Scientist: The target is a SPOUT methyltransferase from Peptostreptococcaceae, possibly just one domain, and the binder is a nanobody.

Target sequence: MNITIYQKRINNELFKPLKTEYINRIKKYCNINIQNEIFSIQNKQYFIRISKKANTISSTDFADKISSILTSGYSNIVFLTGDIISSHDDFEISVTKLKTSYEMEIIMLLEQIYRAFKINNNEVYHK

Starting nanobody: QVQLVESGGGSVQAGGSLRLSCAASGRTDSIYFTAWFRQAPGKERENVAVINWSGTRTYYAESVKGRFTISRDNAKNTVYLQMNSLKPEDTAVYYCAAAVSRLIINAEPKEFDYWGQGTQVTVSS

The two are predicted to dock like this:
Amino acid sequence: MNITIYQKRINNELFKPLKTEYINRIKKYCNINIQNEIFSIQNKQYFIRISKKANTISSTDFADKISSILTSGYSNIVFLTGDIISSHDDFEISVTKLKTSYEMEIIMLLEQIYRAFKINNNEVYHK
Amino acid sequence: QVQLVESGGGSVQAGGSLRLSCAASGRTDSIYFTAWFRQAPGKERENVAVINWSGTRTYYAESVKGRFTISRDNAKNTVYLQMNSLKPEDTAVYYCAAAVSRLIINAEPKEFDYWGQGTQVTVSS
């Protein structure tokens, strides 16, 4: 399974070491990358939009959602952040209703992805 | 093999309106997005608006929000740009572009695969 997070180009990457840390943790469970340009991997893709206007969900519901996508035959989960334009979205969530910086929202998304894999593998998440 | 033909450009006084058209032909079944770009003399080509194939998702550059509207006529395979409350700063060559990608990330010219020849819009004060 592949997870791709599309983000807009960021001129001041204050959170790059933290993004790298979470990516390395998640790599135990799947192929994951953050992209600011399109790379053509054309297997069946499931598009999840991250927006402040969407409903929040619990970490357990998010973990269940990831599992259900896999059992539905998708090989790619694509997270769309910011104002990135897609031809369609399959699902839409908010990681927080609070106003945050763009980079912090991406970090929160990465943490929730890692937590979802810990939950789905019956592992205890600390920090 | 997609051809894009713009029309509707011209000269107008400030505060006026113009409607640009972009007719697509050829193998359009692979197109996910159509967009309008513009290029003023001495400036880089910039995105003005983007619309998806079904017409359900649109994006506008901040400088044109509330004044310009992108729309699609599915029966005619044509995308429109309605330009209202025109300003001299809107003077540029306007280009229609199309993308085969399912995503537009930065709305940069390199994300678009097909281009029209351009149509001149001139707004006088």
């Amino acid at each position: 399974m592949n997870i791709t997070i599309y983000q807009k180009r960021i001129n001041n990457e204050l959170f790059k070491p933290l993004k790298t840390e979470y990516i390395n943790r998640i790599k135990k469970y799947c192929n994951i990358n953050i992209q600011n340009e399109i790379f053509s991997i054309q297997n069946k893709q499931y598009f999840i939009r991250i927006s402040k206007k969407a409903n929040t969900i619990s970490s357990t519901d998010f973990a269940d959602k990831i599992s259900s996508i896999l059992t539905s035959g998708y090989s790619n989960i694509v997270f769309l952040t910011g104002d990135i334009i897609s031809s369609h979205d399959d699902f839409e969530i908010s990681v927080t209703k609070l106003k945050t910086s763009y980079e912090m929202e991406i970090i929160m998304l990465l943490e929730q992805i890692y937590r979802a894999f810990k939950i789905n593998n019956n592992e205890v998440y600390h920090k | 093999q997609v051809q894009l033909v713009e029309s509707g450009g011209g000269s107008v006084q400030a505060g006026g309106s113009l409607r640009l058209s972009c007719a697509a032909s050829g193998r359009t079944d692979s197109i996910y997005f159509t967009a309008w770009f513009r290029q003023a003399p001495g400036k880089e080509r910039e995105n003005v608006a983007v619309i998806n194939w079904s017409g359900t998702r649109t994006y506008y550059a901040e400088s044109v929000k509330g004044r310009f509207t992108i729309s699609r006529d599915n029966a005619k395979n044509t995308v429109y740009l309605q330009m209202n409350s025109l300003k001299p700063e809107d003077t540029a060559v306007y280009y229609c572009a199309a993308a085969v990608s399912r995503l537009i990330i930065n709305a940069e010219p390199k994300e678009f695969d097909y281009w029209g020849q351009g149509t001149q819009v001139t707004v006088s004060s």

Numbering is sequential along each chain, not by an antibody scheme. Where is the site?

Colleague: It spans target strand residues Tyr6, Gln45, Phe47 and Leu80, and loop residues Gln7 to Arg9, Asn36 to Ile38 and Asp83 to Ser87. The nanobody meets it mainly with CDR3, helped by CDR1 and CDR2. All structures and outcomes here are computed, and real binding may differ.

Scientist: Each round is compared with the template, the best design so far. What do Ser101Trp and Ile105His do in CDR3?

Colleague: They come out far behind in the prediction, with no reliable placement. Ser101 grazes target Ile38, while Ile105 nestles among target Tyr6, Asn36, Ile38 and Ile84. Tryptophan's bulk or histidine's polarity could be responsible.

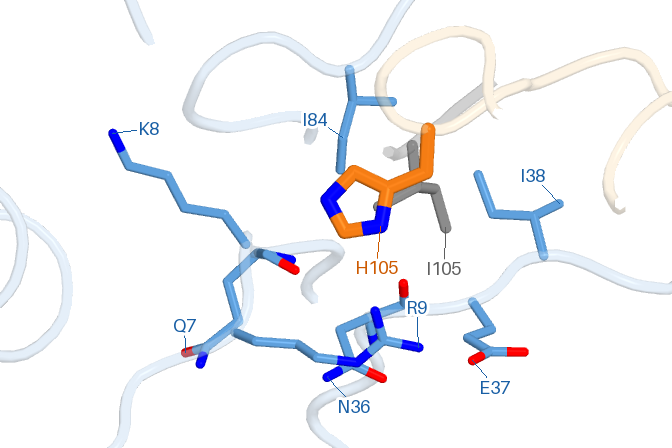
Ile105His near target Asn36, Ile38 and Ile84, with the old side chain gray, the new one orange and target residues blue. Dashes in these pictures mark polar contacts in a single prediction; only those that persist from model to model count as bonds in the text.

Scientist: And Leu103Met, also in CDR3?

Colleague: Predicted affinity is lower. Methionine keeps leucine's contacts with target Tyr6, Ile38, Phe47 and Leu80 but loses Ser86. A flexible, unbranched chain may fit this hydrophobic pocket less well.

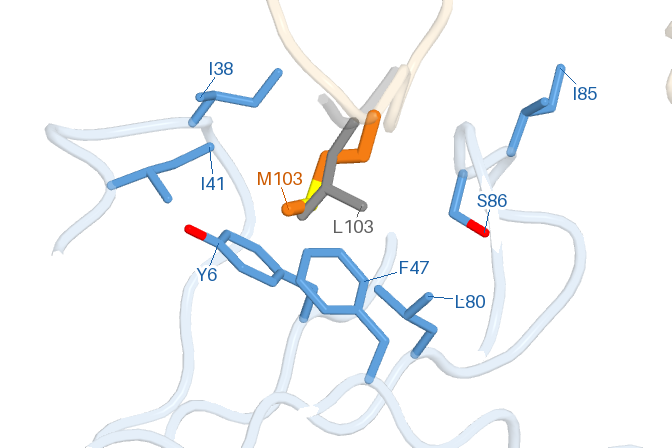
Leu103Met among target Tyr6, Ile38, Phe47 and Leu80.

Scientist: What about Arg102Asn with Leu103Val?

Colleague: The pair is predicted to improve binding and becomes the template. Asn102 retains the contact with target Phe47 and the backbone hydrogen bond to Ser87, dropping a bond to His88. Valine occupies the pocket without reaching target Ser86, so that loss alone hardly explains methionine's result. Ser101 settles against target Ile38, and Ile105 gains a backbone bond to target Lys8. Smaller side chains may seat the loop better.

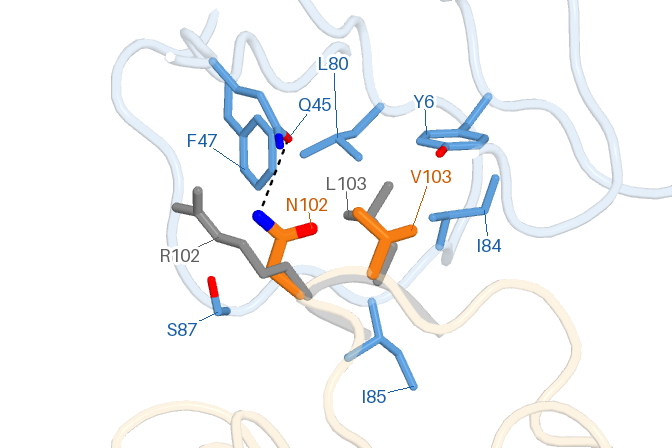
Leu103Val and Arg102Asn beside target Tyr6, Phe47, Leu80 and Ser87.

Scientist: Does Tyr59Phe in CDR2 matter?

Colleague: Predicted affinity is about the same, so Tyr59 stays. Either ring rests on target Ile85, suggesting the hydroxyl adds little.

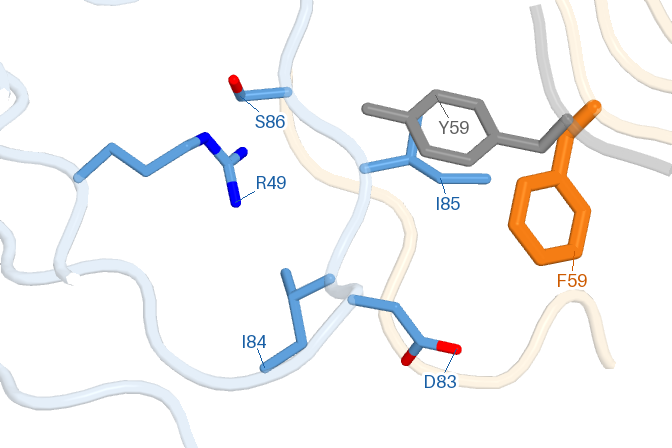
Tyr59Phe beside target Ile85.

Scientist: How do Asn106Val and Glu111Asp fare in CDR3?

Colleague: By the model, binding is much less likely, and the pose is uncertain. Valine's side chain cannot reproduce Asn106's hydrogen bond to the target Asn36 backbone, and aspartate may be too short to reach target Ile38 as Glu111 does.

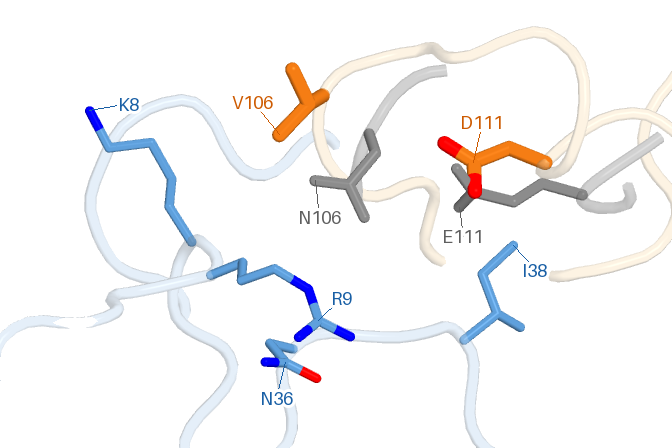
Asn106Val and Glu111Asp near target Arg9, Asn36 and Ile38.

Scientist: What does Phe33Arg do in CDR1?

Colleague: It is predicted to impair binding severely, leaving no dependable pose. Phe33 covers target Ile85, Ser86 and Ser87, an uncharged stretch that probably suits a ring better than a charge.

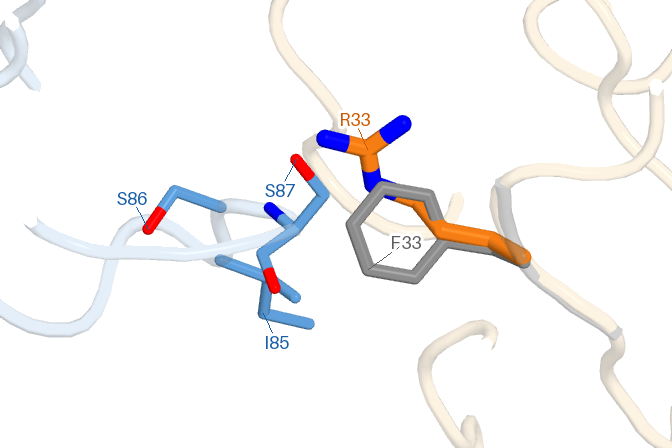
Phe33Arg, laid onto the earlier design's pose, beside target Ile85, Ser86 and Ser87.

Scientist: And Phe33Met with Lys110Asp in CDR3?

Colleague: They fall far behind in the prediction. Methionine holds target Ile85 and Ser86 but loses Ser87. Aspartate gives up Lys110's salt bridge to target Glu37, though it removes a like charge near Arg9. The pose shifts, and Glu108 loses its salt bridge to target Arg9. Either replacement could be the cause.

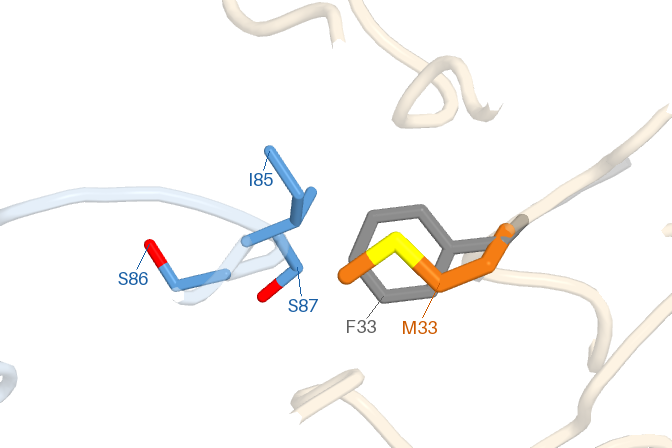
Phe33Met beside target Ile85, Ser86 and Ser87.

Scientist: What about Arg57Lys in CDR2, with Ser101Thr, Asn102Asp and Ile104Leu?

Colleague: Predicted affinity drops sharply. The nanobody shifts: position 57 trades its salt bridge with target Asp89 for contact with Phe39, and 101 leaves target Ile38. Positions 102 and 104 abandon their backbone bonds to target Ser87 and Ile85, moving to Tyr6 and to Phe39, Ser40 and Ile41, respectively. The original backbone pairing may be what aligns CDR3.

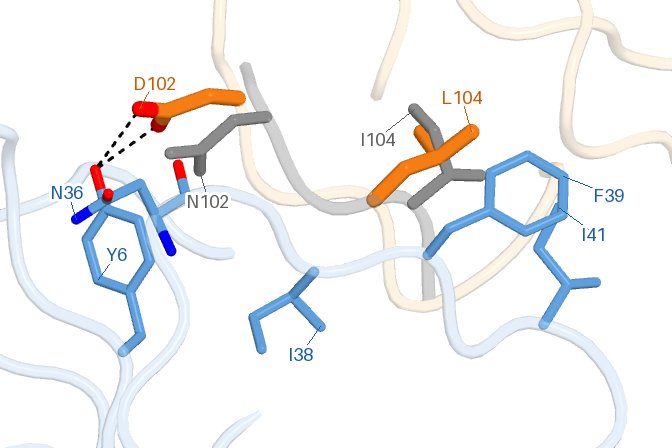
Asn102Asp and Ile104Leu near target Tyr6, Phe39 and Ile41, with the old binder laid onto the new pose.

Scientist: How about Tyr32Ser in CDR1, plus Tyr59Phe, Ile104Asn and Ile105Thr?

Colleague: The model finds binding far less likely and settles on no pose. Tyr32 lies against target Ser87, Ile104 against Ile85, and Ile105 against Tyr6, Ile38 and Ile84. Tyr59Phe is neutral alone, so suspicion falls on the polar replacements, which remove hydrophobic surface.

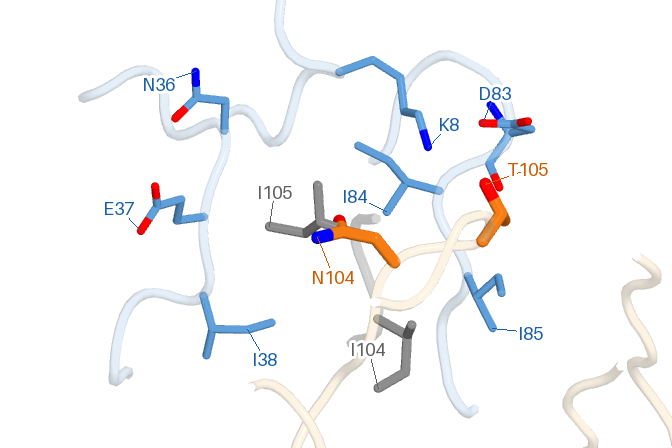
Ile105Thr and Ile104Asn, laid onto the earlier design's pose, near target Ile38, Ile84 and Ile85.

Scientist: And Tyr32Phe, Tyr59Gly, Ile104Leu and Ile105Thr?

Colleague: Predicted affinity is much lower, again without a trustworthy pose. Positions 32 and 104 keep similar chemistry, but glycine removes the ring over target Ile85. Ile105Thr is shared with the previous round, which makes it a suspect without isolating it.

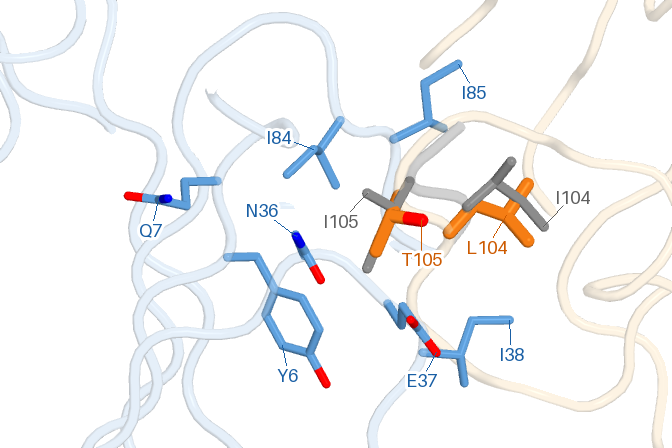
Ile105Thr and Ile104Leu near target Tyr6, Ile38, Ile84 and Ile85.

Scientist: What of Thr56Ser in CDR2, with Asn102Arg, Val103Leu and Asn106Tyr?

Colleague: They come out level in the prediction, so the template stands. Position 56 stays off the target, and Arg102 keeps asparagine's contacts. Leu103 regains target Ser86, while Tyr106 lies along target Lys8 and Arg9 and bonds to the Arg9 and Asn36 backbone. However, Val50 loses target Ile85, and Ile105 its bond to Lys8. Gains and losses may cancel.

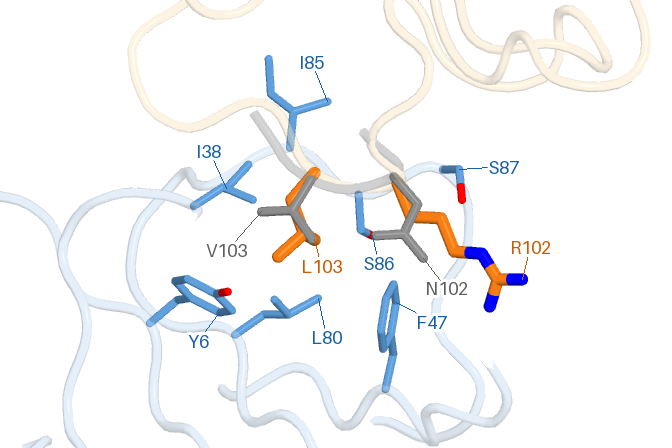
Val103Leu and Asn102Arg near target Tyr6, Phe47, Leu80 and Ser87.

Scientist: What happens with Val103Glu?

Colleague: A large loss of affinity is predicted, with no credible placement. Putting a carboxylate among target Tyr6, Ile38, Phe47 and Leu80 probably strips away its water without supplying a countercharge.

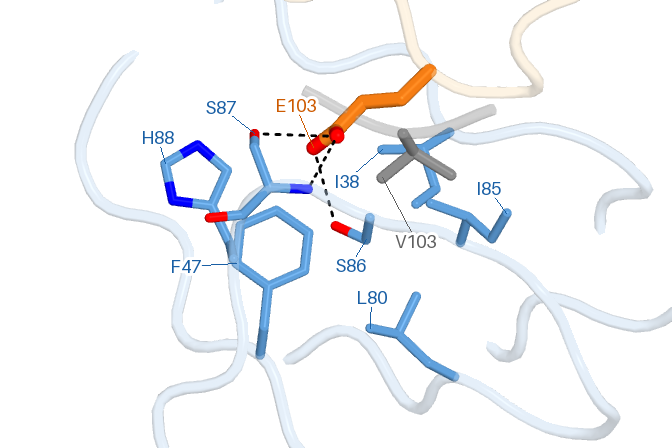
Val103Glu near target Ile38, Phe47 and Leu80.

Scientist: And Ala107Asn in CDR3?

Colleague: It comes out ahead in the prediction and joins the template. Alanine has no lasting target contact, and asparagine only brushes target Lys8 and Ile85. The benefit may be indirect, since Asn106 now leans on target Arg9 and bonds to its backbone.

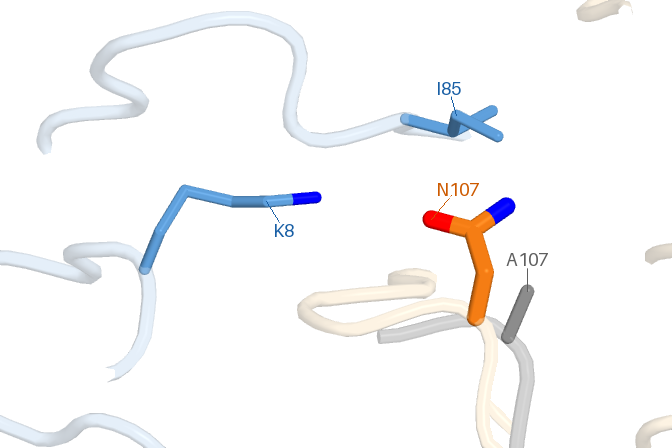
Ala107Asn near target Lys8 and Ile85.

Scientist: What about Asn52Leu, Trp53Ser and Arg57Ser in CDR2, with Val100Ile in CDR3?

Colleague: Predicted affinity is higher, and all four carry forward. Leu52 rests on target Ser87, which asparagine only skims. Ser57 surrenders the salt bridge to target Asp89 but removes a positive charge near Arg49. Positions 53 and 100 make no steady contact either way. Closer packing or reduced repulsion could explain the gain.

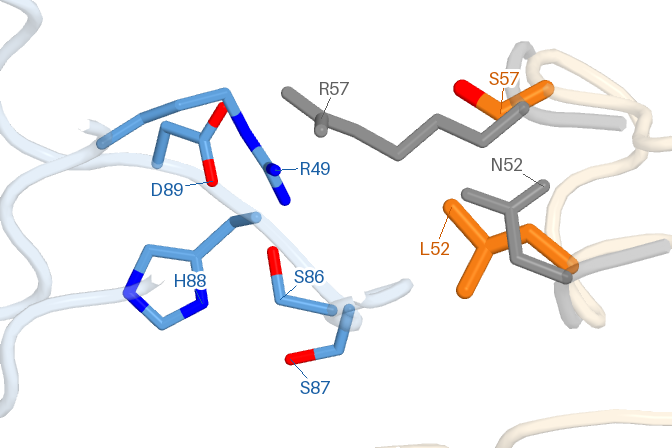
Arg57Ser and Asn52Leu near target Arg49, Ser87 and Asp89.

Scientist: How do Val103Leu and Asn106Tyr do on this template?

Colleague: They are predicted to impair binding greatly. Position 103 loses target Phe47 and Leu80, reaching Ile38, Ile84 and Ser86 instead. Position 106 swaps target Arg9 and Asn36 for Asp83 and Ile85, and Asn102 leaves target Phe47. Both replacements appear in an earlier neutral round, so their effect seems to depend on the surrounding sequence.

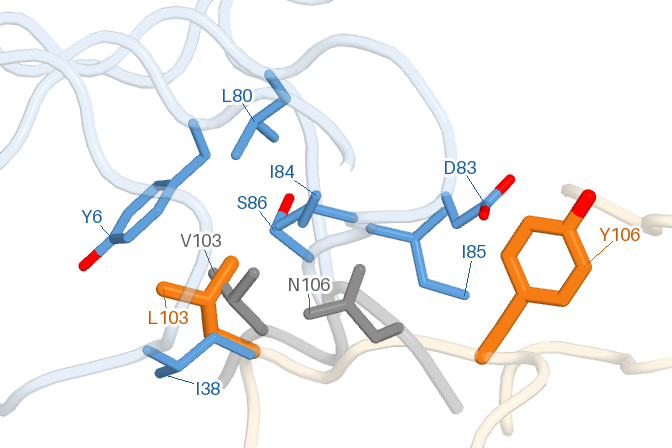
Val103Leu and Asn106Tyr near target Tyr6, Ile38, Asp83 and Ile85.

Scientist: And Asn102Arg alone?

Colleague: By the model, it is less likely to bind. Arginine keeps target Phe47 and the Ser87 backbone bond, and adds hydrogen bonds to Ser87 and His88. These contacts don't explain the decline, though immobilizing a long, charged chain may be costly.

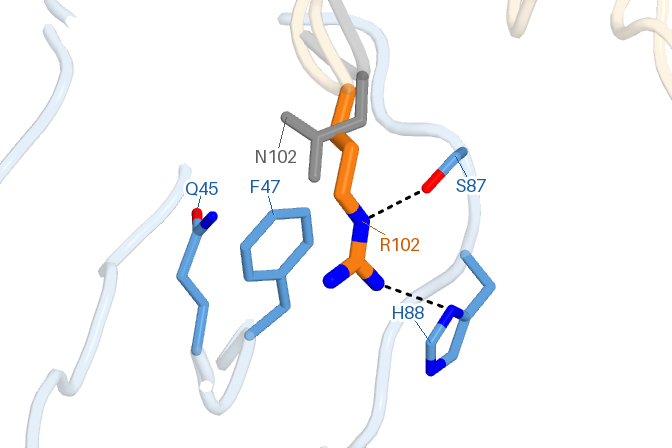
Asn102Arg near target Phe47, Ser87 and His88.

Scientist: What about Leu52Asn, Asn102Arg, Val103Leu and Asn106Tyr together?

Colleague: The prediction puts them far behind. Asn52 exchanges packing for a hydrogen bond to the target Ser87 backbone. The pose shifts, positions 102 and 103 lose target Phe47, and Tyr106 again moves to target Asp83 and Ile85. Ile105 also leaves target Tyr6, so CDR3 appears unseated.

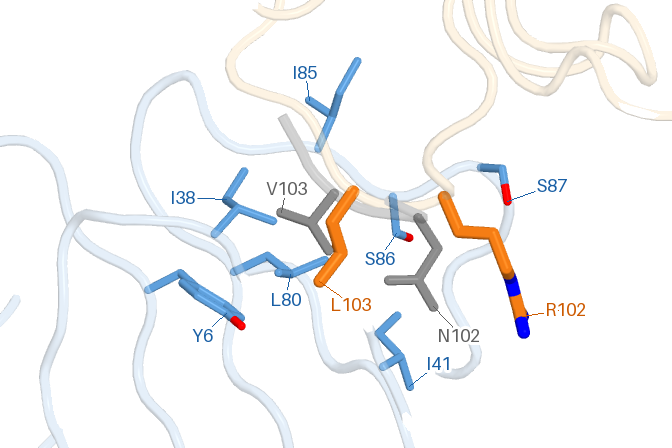
Val103Leu and Asn102Arg near target Tyr6, Ile38, Leu80 and Ser87.

Scientist: Which design is best overall?

Colleague: The one carrying Asn52Leu, Trp53Ser, Arg57Ser, Val100Ile, Arg102Asn, Leu103Val and Ala107Asn. Its predicted affinity is far above the start's, and its interface is confidently modelled.

Final nanobody: QVQLVESGGGSVQAGGSLRLSCAASGRTDSIYFTAWFRQAPGKERENVAVILSSGTSTYYAESVKGRFTISRDNAKNTVYLQMNSLKPEDTAVYYCAAAISNVIINNEPKEFDYWGQGTQVTVSS

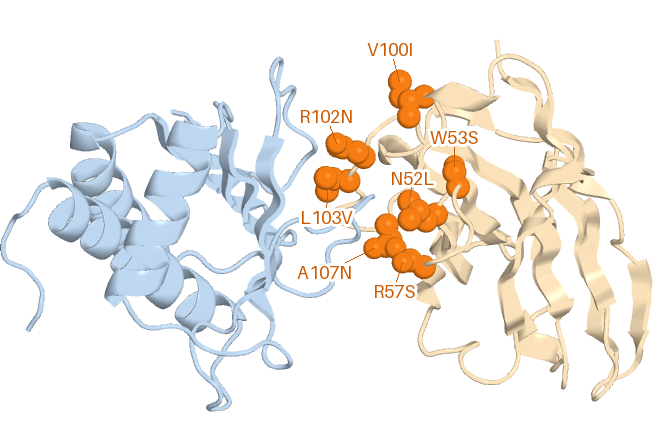
The final complex, with the target pale blue, the binder pale orange and side chains that differ from the start as orange spheres.

Scientist: So what does this target want from a binder?

Colleague: The predictions favor a hydrophobic CDR3 center: compact Val103 against target Tyr6, Phe47 and Leu80, Ile104 on Ile85, and Ile105 against Tyr6, Ile38 and Ile84. Binder positions 102 and 104 pair with the target backbone, with asparagine preferred over arginine at 102. Polar Asn106, apparently helped by Asn107, holds the target backbone at Arg9 and Asn36, while Glu108 and Lys110 complement target Arg9 and Glu37. Aromatic binder residues at 32, 33 and 59, together with Val50 and Leu52, cover target Ile85 to Ser87.

The predictions disfavor arginine at binder position 33 and glutamate or methionine at 103. On evidence from combined replacements only, they also discourage polar residues at 104 and 105, and bulkier ones at 103 and 106 together.